# Reading a minibinder interface on a bacterial DUF4387 protein

The target is a bacterial protein containing DUF4387, a domain of unknown function. Its binding site combines the face of a beta sheet with a short helix, placing a hydrophobic patch beside a cluster of charged side chains.

Target sequence: MRLRDLASTIRSKNAGVDLITFDILFKTREAYERAKACPALSREGIARLFRIPGDRIYSYVTFDPALAIKFTLRRQRPSGSAGEHDLFGAQQYAPLLDVEVS

Starting binder, a helical miniprotein of 76 residues: SKEETLVKLFQKLILNDDDPEVVIETILKIHAHLKRNWPPDDPAGKEYSRDFKEYLLQQRGGIPEYRDVIALVMAN

On the target, Leu25, Phe63, Pro65, Ala66 and Leu67 form the patch, while Arg11, Lys13, Asp23 and Lys70 supply the charges. The binder meets them with its first helix, the following loop and its third helix.

All structures and outcomes here come from computational predictions of the complex, with nothing measured. Each candidate mutates the current lead, the best binder so far, and is compared with it.

## 1. Gln11Asn

In the binder's first helix, Gln11 rests against target Leu25 and Ala66 and hydrogen bonds to the target backbone at Phe26 and Ala66. Shortening it to asparagine is strongly disfavored by the calculation. Only the Leu25 contact remains, probably because an amide held one carbon closer to the helix cannot reach those backbone partners.

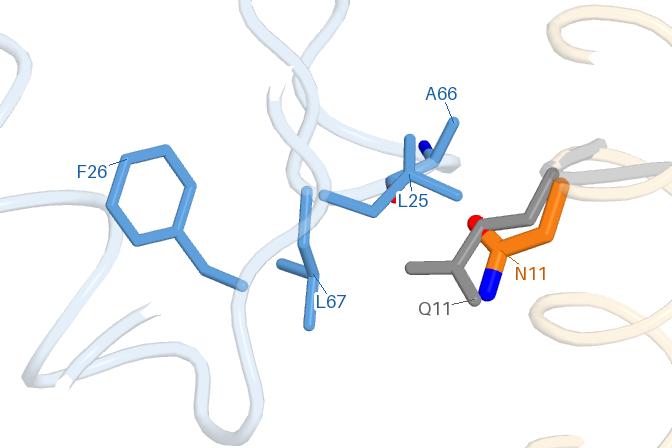
Gln11Asn beside target Leu25, Phe26 and Ala66, with the old side chain in gray, the new one in orange and target residues in blue. Throughout, dashed lines are the polar contacts of just the one model drawn; the text counts only contacts that most of the models share.

## 2. Phe10Leu

Binder Phe10 lies against target Phe63, Pro65 and Ala66. With leucine there, the modelled interface improves, and this becomes the current lead. Leucine keeps the same partners. Binder Ile14 now reaches target Asp23 and Leu25, and binder Tyr48 meets target Pro65, although Gln11 eases away from target Ala66. A smaller side chain may let the helices settle more comfortably.

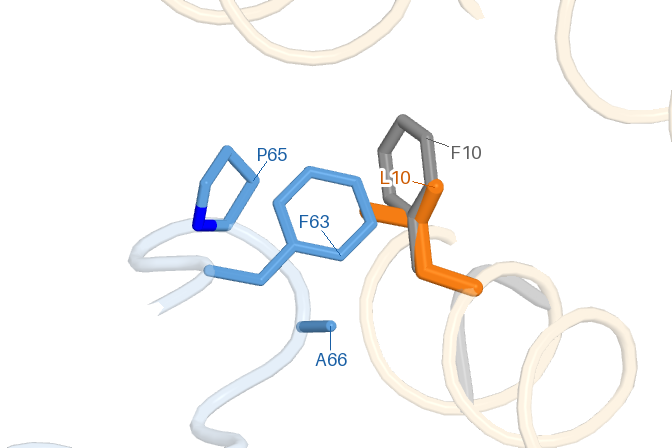
Phe10Leu with target Phe63, Pro65 and Ala66.

## 3. Asp51Tyr

Asp51, on the binder's third helix, touches target Pro65. The tyrosine variant is predicted to bind more weakly. Yet it keeps that contact, adds target Phe63 and Asp64, and hydrogen bonds to Asp64. The contacts do not explain the loss, and they show that touching more of the target need not help.

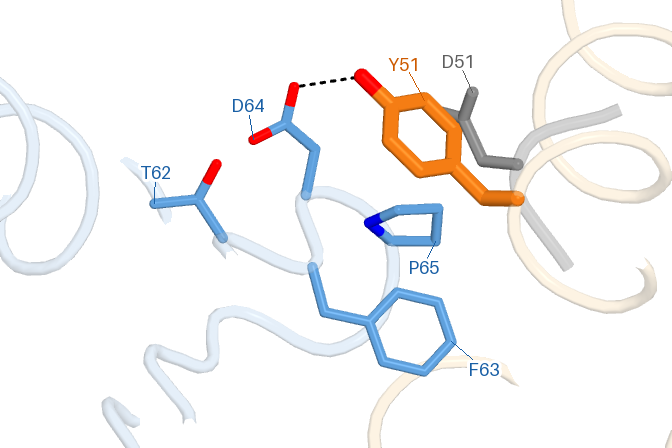
Asp51Tyr near target Phe63, Asp64 and Pro65.

## 4. Glu4Asp

Binder Glu4, early in the first helix, has no lasting contact with the target. Swapping it for aspartate is predicted to be harmless, with no clear gain, so the current lead stays. Aspartate retains the charge and likewise stays off the target, which probably explains the indifference.

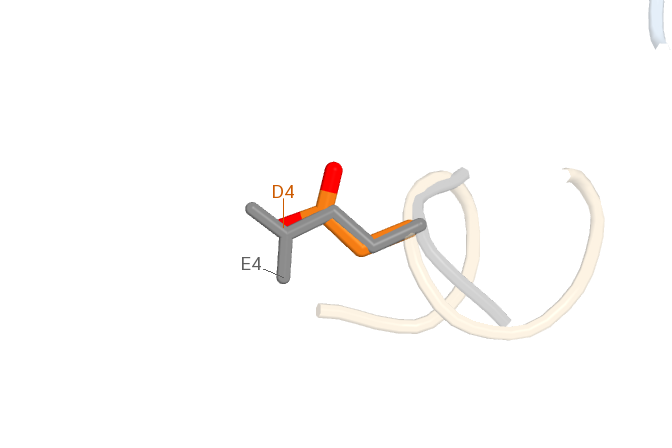
Glu4Asp, with no target residue close enough to draw.

## 5. Leu15Glu + Asp18Leu + Gln58Met

Binder Leu15 leans on target Arg11 and Leu25, and its backbone hydrogen bonds to Arg11. In the binder's loop, Asp18 forms a salt bridge with target Lys13, while third-helix Gln58 grazes target Val61. The combination is computed to be very unfavorable, and no reliable binding arrangement emerges. Charging a hydrophobic contact and removing a salt bridge could both hurt, but their effects cannot be separated.

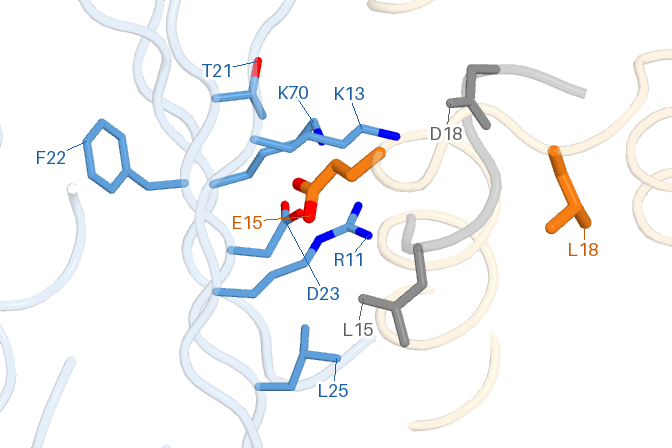
Leu15Glu and Asp18Leu, overlaid on the earlier design's pose, near target Arg11, Lys13, Asp23 and Leu25.

## 6. Gln11Trp

In the current lead, Gln11 touches target Leu25 and bonds to the backbone of target Phe26 and Ala66. The calculation disfavors tryptophan here. It contacts target Ser8, Leu25 and Ala66 and retains the Ala66 hydrogen bond, but the Phe26 bond disappears and binder Val7 leaves target Leu67. Extra surface apparently cannot replace glutamine's polar fit.

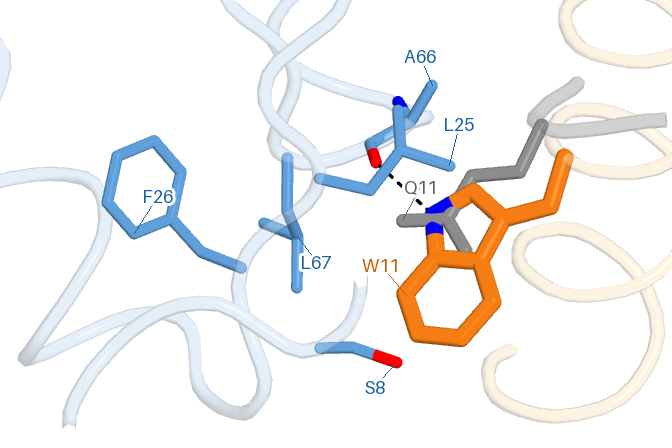
Gln11Trp among target Ser8, Leu25, Phe26 and Ala66.

## 7. Gln11Thr + Leu15Asp + Asp18Met

These mutations replace the binder's links to the target backbone (Gln11), to target Arg11 and Leu25 (Leu15), and to target Lys13 (Asp18). The modelled interface deteriorates sharply, leaving the binder's placement uncertain. Disturbing several neighboring attachments at once may be too much, though no single mutation can be blamed.

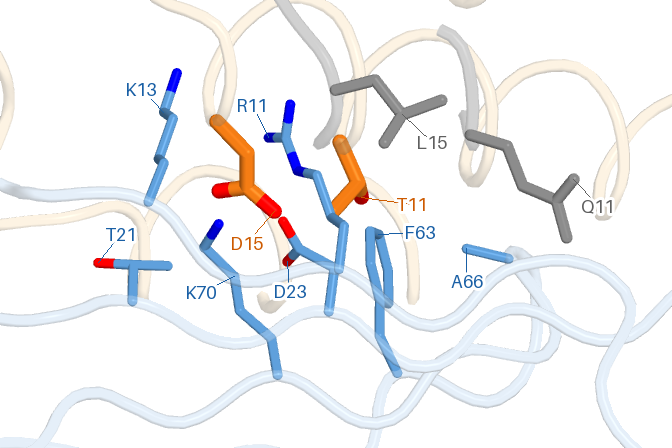
Gln11Thr and Leu15Asp, superimposed on the earlier design's pose, with target Arg11, Asp23 and Ala66.

## 8. Tyr55His

Tyr55 extends from the binder's third helix to target Phe63. Histidine is computed to be about neutral and is not carried forward. Its smaller ring still meets Phe63, while contacts elsewhere are both gained and lost. Either ring seems able to cover this part of the patch.

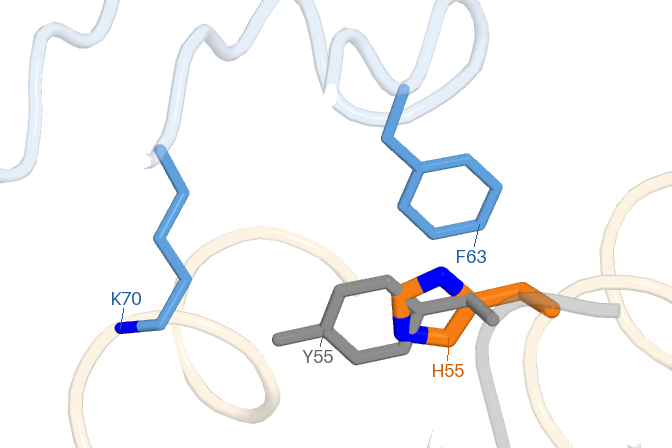
Tyr55His beside target Phe63 and Lys70.

## 9. Leu15Gln

Here binder Leu15, the partner of target Arg11 and Leu25, changes alone. Glutamine is predicted to bind much more weakly. It still touches Leu25 but loses Arg11, and the binder shifts, pulling its Leu10 off target Phe63 and its Ile14 off target Asp23 and Leu25. Leucine's nonpolar branch may help hold the whole helix in position.

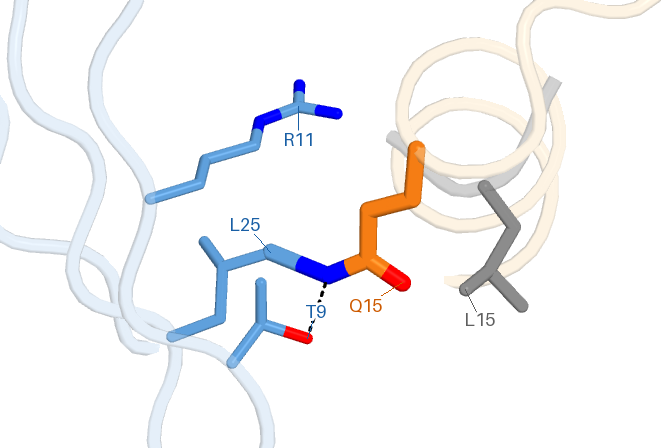
Leu15Gln near target Thr9, Arg11 and Leu25, with the old binder laid onto the new pose.

## 10. Leu15Asn

A shorter amide now replaces the same binder leucine beside target Arg11 and Leu25. This mutation is predicted to be harmful. Asparagine touches and hydrogen bonds to Arg11 but gives up Leu25. Keeping Arg11 may explain why it costs less than glutamine, though neither amide spans both partners as leucine does.

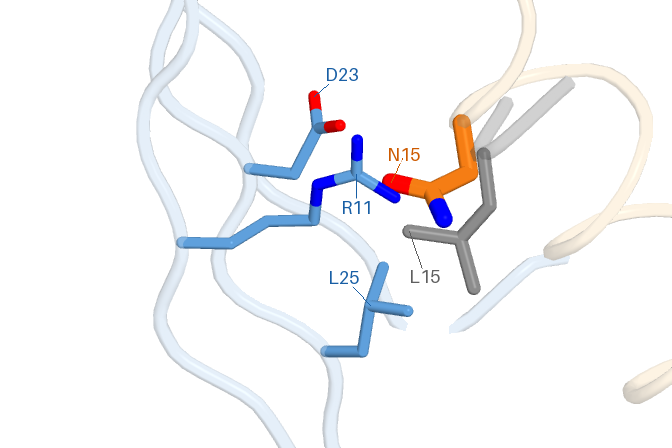
Leu15Asn with target Arg11, Asp23 and Leu25.

## 11. Ile14Asn

Ile14, in the binder's first helix, sits among target Asp23, Leu25 and Phe63. Asparagine is computed to be highly unfavorable. It hydrogen bonds to Asp23, and its backbone bonds to target Lys70, but the nonpolar packing is gone. The new polar bonds probably cannot repay the cost of placing an amide against a greasy surface.

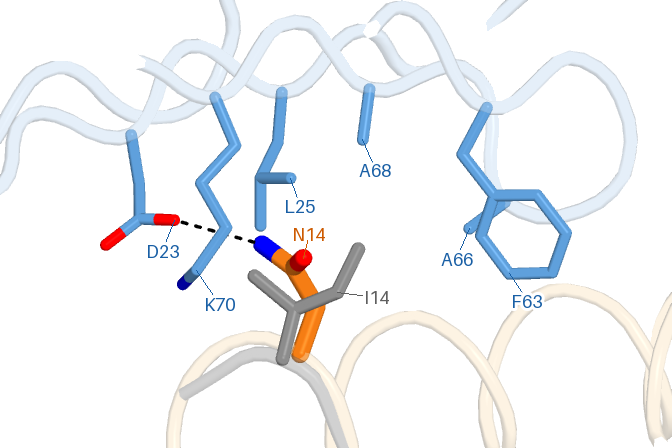
Ile14Asn among target Asp23, Leu25, Phe63 and Lys70.

## 12. Leu10Arg + Asp51Arg + Gln59Ala

Binder Leu10 covers target Phe63, Pro65 and Ala66. On the binder's third helix, Asp51 touches target Pro65, and Gln59 brushes target Val61 and Lys70. The calculation strongly disfavors this set.

Arg10 stays against Pro65 and Ala66 and bonds to the Pro65 backbone, but loses Phe63. Arg51 hardly reaches Pro65, and Ala59 makes no persistent contact. A long, charged residue on the hydrophobic patch is a plausible problem, although it is not tested alone.

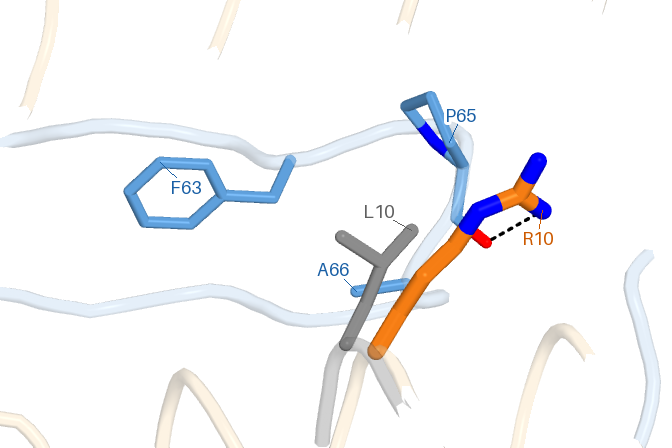
Leu10Arg beside target Phe63, Pro65 and Ala66.

## 13. Leu15Phe + Asp18Ser + Phe52Asn

Binder Leu15 contacts target Arg11 and Leu25, binder Asp18 pairs with target Lys13, and third-helix Phe52 just skims target Phe63. Together, the replacements are predicted to be very harmful, and the binder cannot be placed with confidence. Crowding at position 15, a missing charge at 18 or poorer packing around 52 could each contribute.

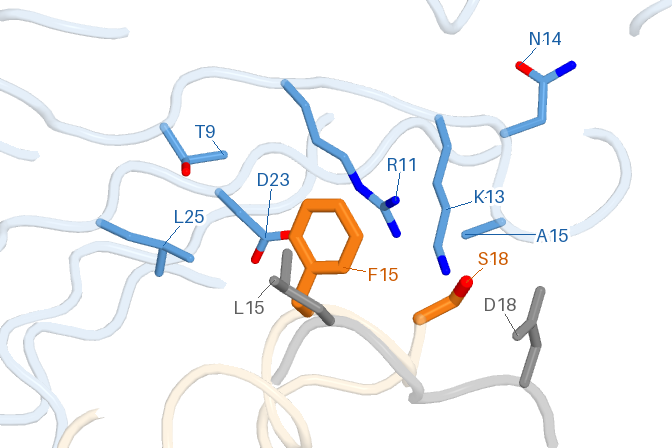
Leu15Phe and Asp18Ser near target Arg11, Lys13, Asp23 and Leu25.

## 14. Gln11Met

Methionine is similar in length to binder Gln11, which touches target Leu25 and bonds to the backbone of target Phe26 and Ala66. The modelled interface deteriorates badly. Methionine lies against Leu25 and Ala66 without making those hydrogen bonds. This suggests the bonds are what matter: asparagine and methionine lose them and fare very poorly, while tryptophan keeps the Ala66 bond and suffers less.

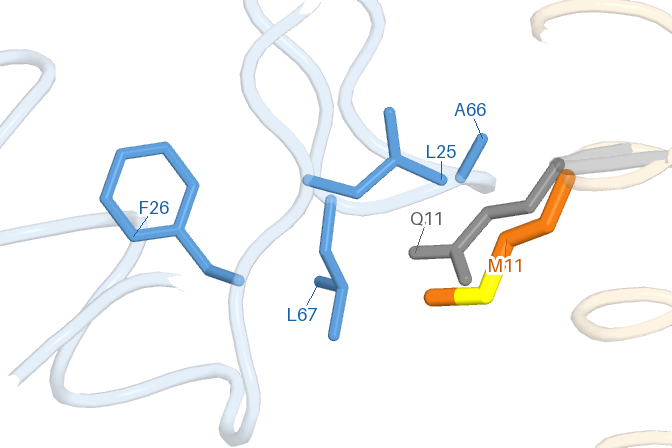
Gln11Met with target Leu25, Phe26, Ala66 and Leu67.

## 15. Val7Trp

Val7, in the binder's first helix, makes a compact hydrophobic contact with target Leu67. Tryptophan is heavily disfavored by the calculation. There is no trustworthy pose from which to read new contacts, but its large ring may simply not fit where the helix passes the target.

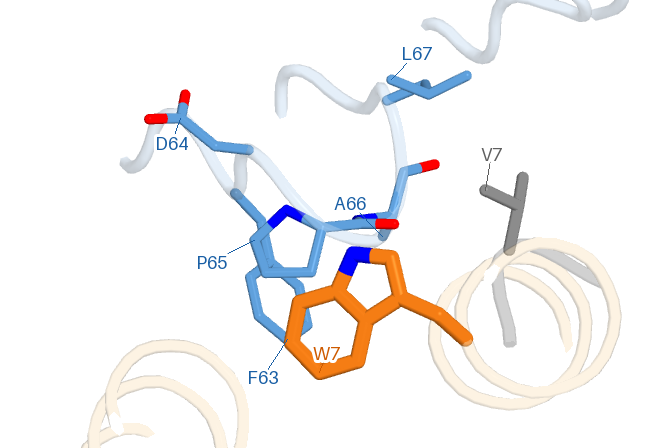
Val7Trp, overlaid on the earlier design's pose, near target Pro65, Ala66 and Leu67.

## 16. Lys8Asp + Leu10Ala + Ile14Val

Along the binder's first helix, Lys8 has no stable target partner, Leu10 meets target Phe63, Pro65 and Ala66, and Ile14 meets target Asp23, Leu25 and Phe63. This candidate is predicted to bind more tightly, and all three mutations enter the current lead.

Asp8 remains off the interface, and Ala10 keeps Pro65 and Ala66. Val14 touches target Asp23, Phe63 and Ala68, with its backbone bonding to target Lys70. Binder Gln11 and Leu15 gain packing against target Ala66 and Asp23, respectively, while binder Asp17 loses its salt bridge to target Lys13. Smaller nonpolar residues may seat the helix more snugly, but the credit belongs to the group.

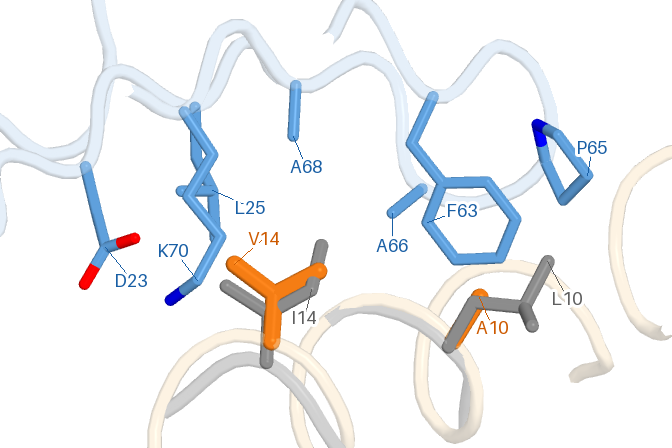
Leu10Ala and Ile14Val with target Asp23, Phe63, Pro65, Ala66, Ala68 and Lys70.

## 17. Val14Glu

Binder Val14 nestles against target Asp23, Phe63 and Ala68, with its backbone bonded to target Lys70. Glutamate is computed to be severely unfavorable and yields no dependable pose. It would put a negative charge beside Asp23 and against nonpolar surface. As with asparagine earlier, the likely lesson is that this position needs a hydrophobic side chain.

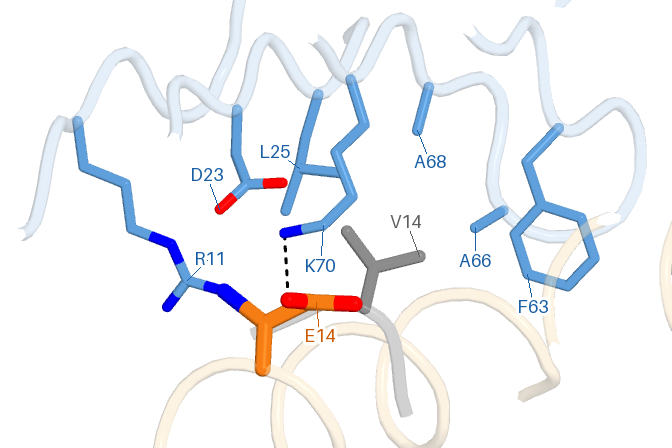
Val14Glu among target Asp23, Phe63, Ala68 and Lys70.

## 18. Asp51Lys

Binder Asp51 touches target Pro65 and sits near another negative charge, target Asp64. Lysine is favored by the calculation and joins the current lead. It keeps the Pro65 contact, and binder Ala10 gains target Phe63.

Reversing the charge plausibly suits the neighborhood of Asp64, although no salt bridge appears. Removing the acid may not be enough by itself, since tyrosine was disfavored in an earlier lead. Lysine's positive charge or flexibility could make the difference.

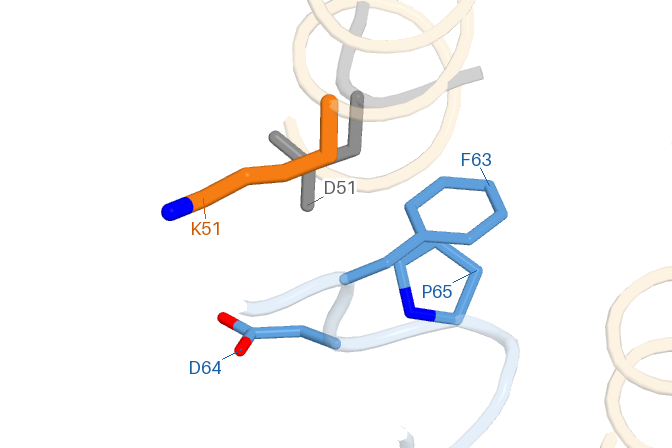
Asp51Lys beside target Phe63, Asp64 and Pro65.

## 19. Asp18Glu

Asp18 ties the binder's loop to target Lys13 through a salt bridge. Lengthening it to glutamate leaves predicted binding essentially unchanged, so aspartate stays. The bridge survives, suggesting that either acid can reach. Elsewhere, binder Asp17 loses its bridge to target Lys70, while binder Lys51 bonds to the backbone of target Thr62 and binder Phe52 meets target Phe63.

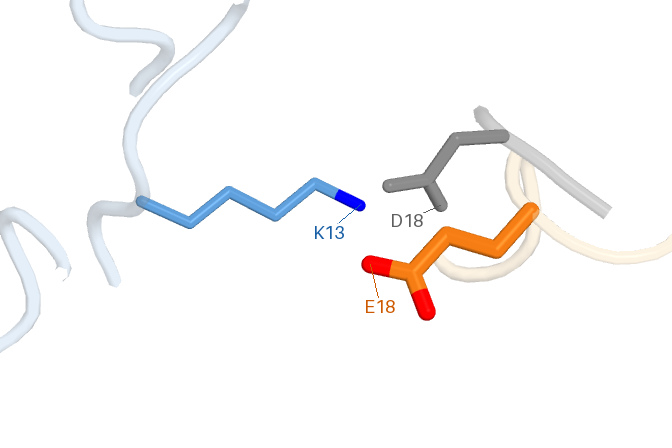
Asp18Glu with target Lys13.

## What this target wants from a binder

The best design overall is candidate 18, which differs from the start by Lys8Asp + Phe10Ala + Ile14Val + Asp51Lys. Its interface is modelled with confidence, and it is predicted to bind much more tightly than the starting binder.

Final sequence: SKEETLVDLAQKLVLNDDDPEVVIETILKIHAHLKRNWPPDDPAGKEYSRKFKEYLLQQRGGIPEYRDVIALVMAN

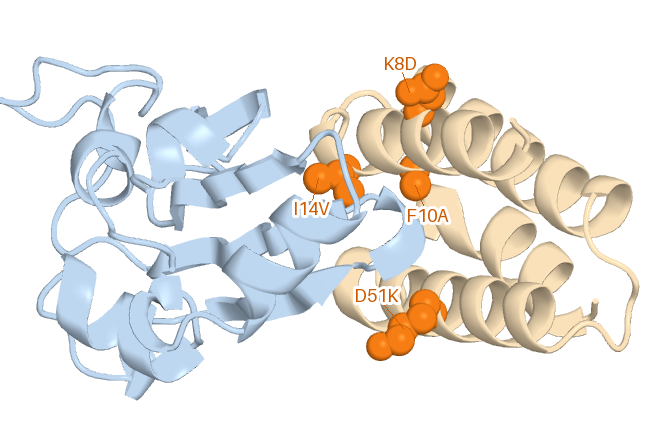
The final complex, with the target in pale blue, the binder in pale orange and side chains that differ from the start as orange spheres.

The predictions favor an interface carried by the binder's first helix, with compact nonpolar residues facing the hydrophobic patch. Val7 meets target Leu67, Ala10 covers target Phe63, Pro65 and Ala66, and Val14 sits by target Phe63 and Ala68, though the last two mutations were only assessed within a group. Glutamine is preferred at binder position 11, where it reaches the target backbone, and leucine at 15, where it spans target Arg11 and Leu25.

Around this core, binder Asp17 and Asp18 pair with target Lys70 and Lys13, and either acid serves at 18. On the binder's third helix, the predictions favor lysine at 51 near target Asp64 and accept tyrosine or histidine at 55. Binder Tyr48 and Gln58 add hydrogen bonds to target Arg29 and the backbone of target Tyr60, although their individual value is untested.

The calculations argue against bulky rings at binder positions 7, 10, 11 and 51, polar or charged side chains at 14 and 15, and replacements at 11 that give up its hydrogen bonds to the target backbone.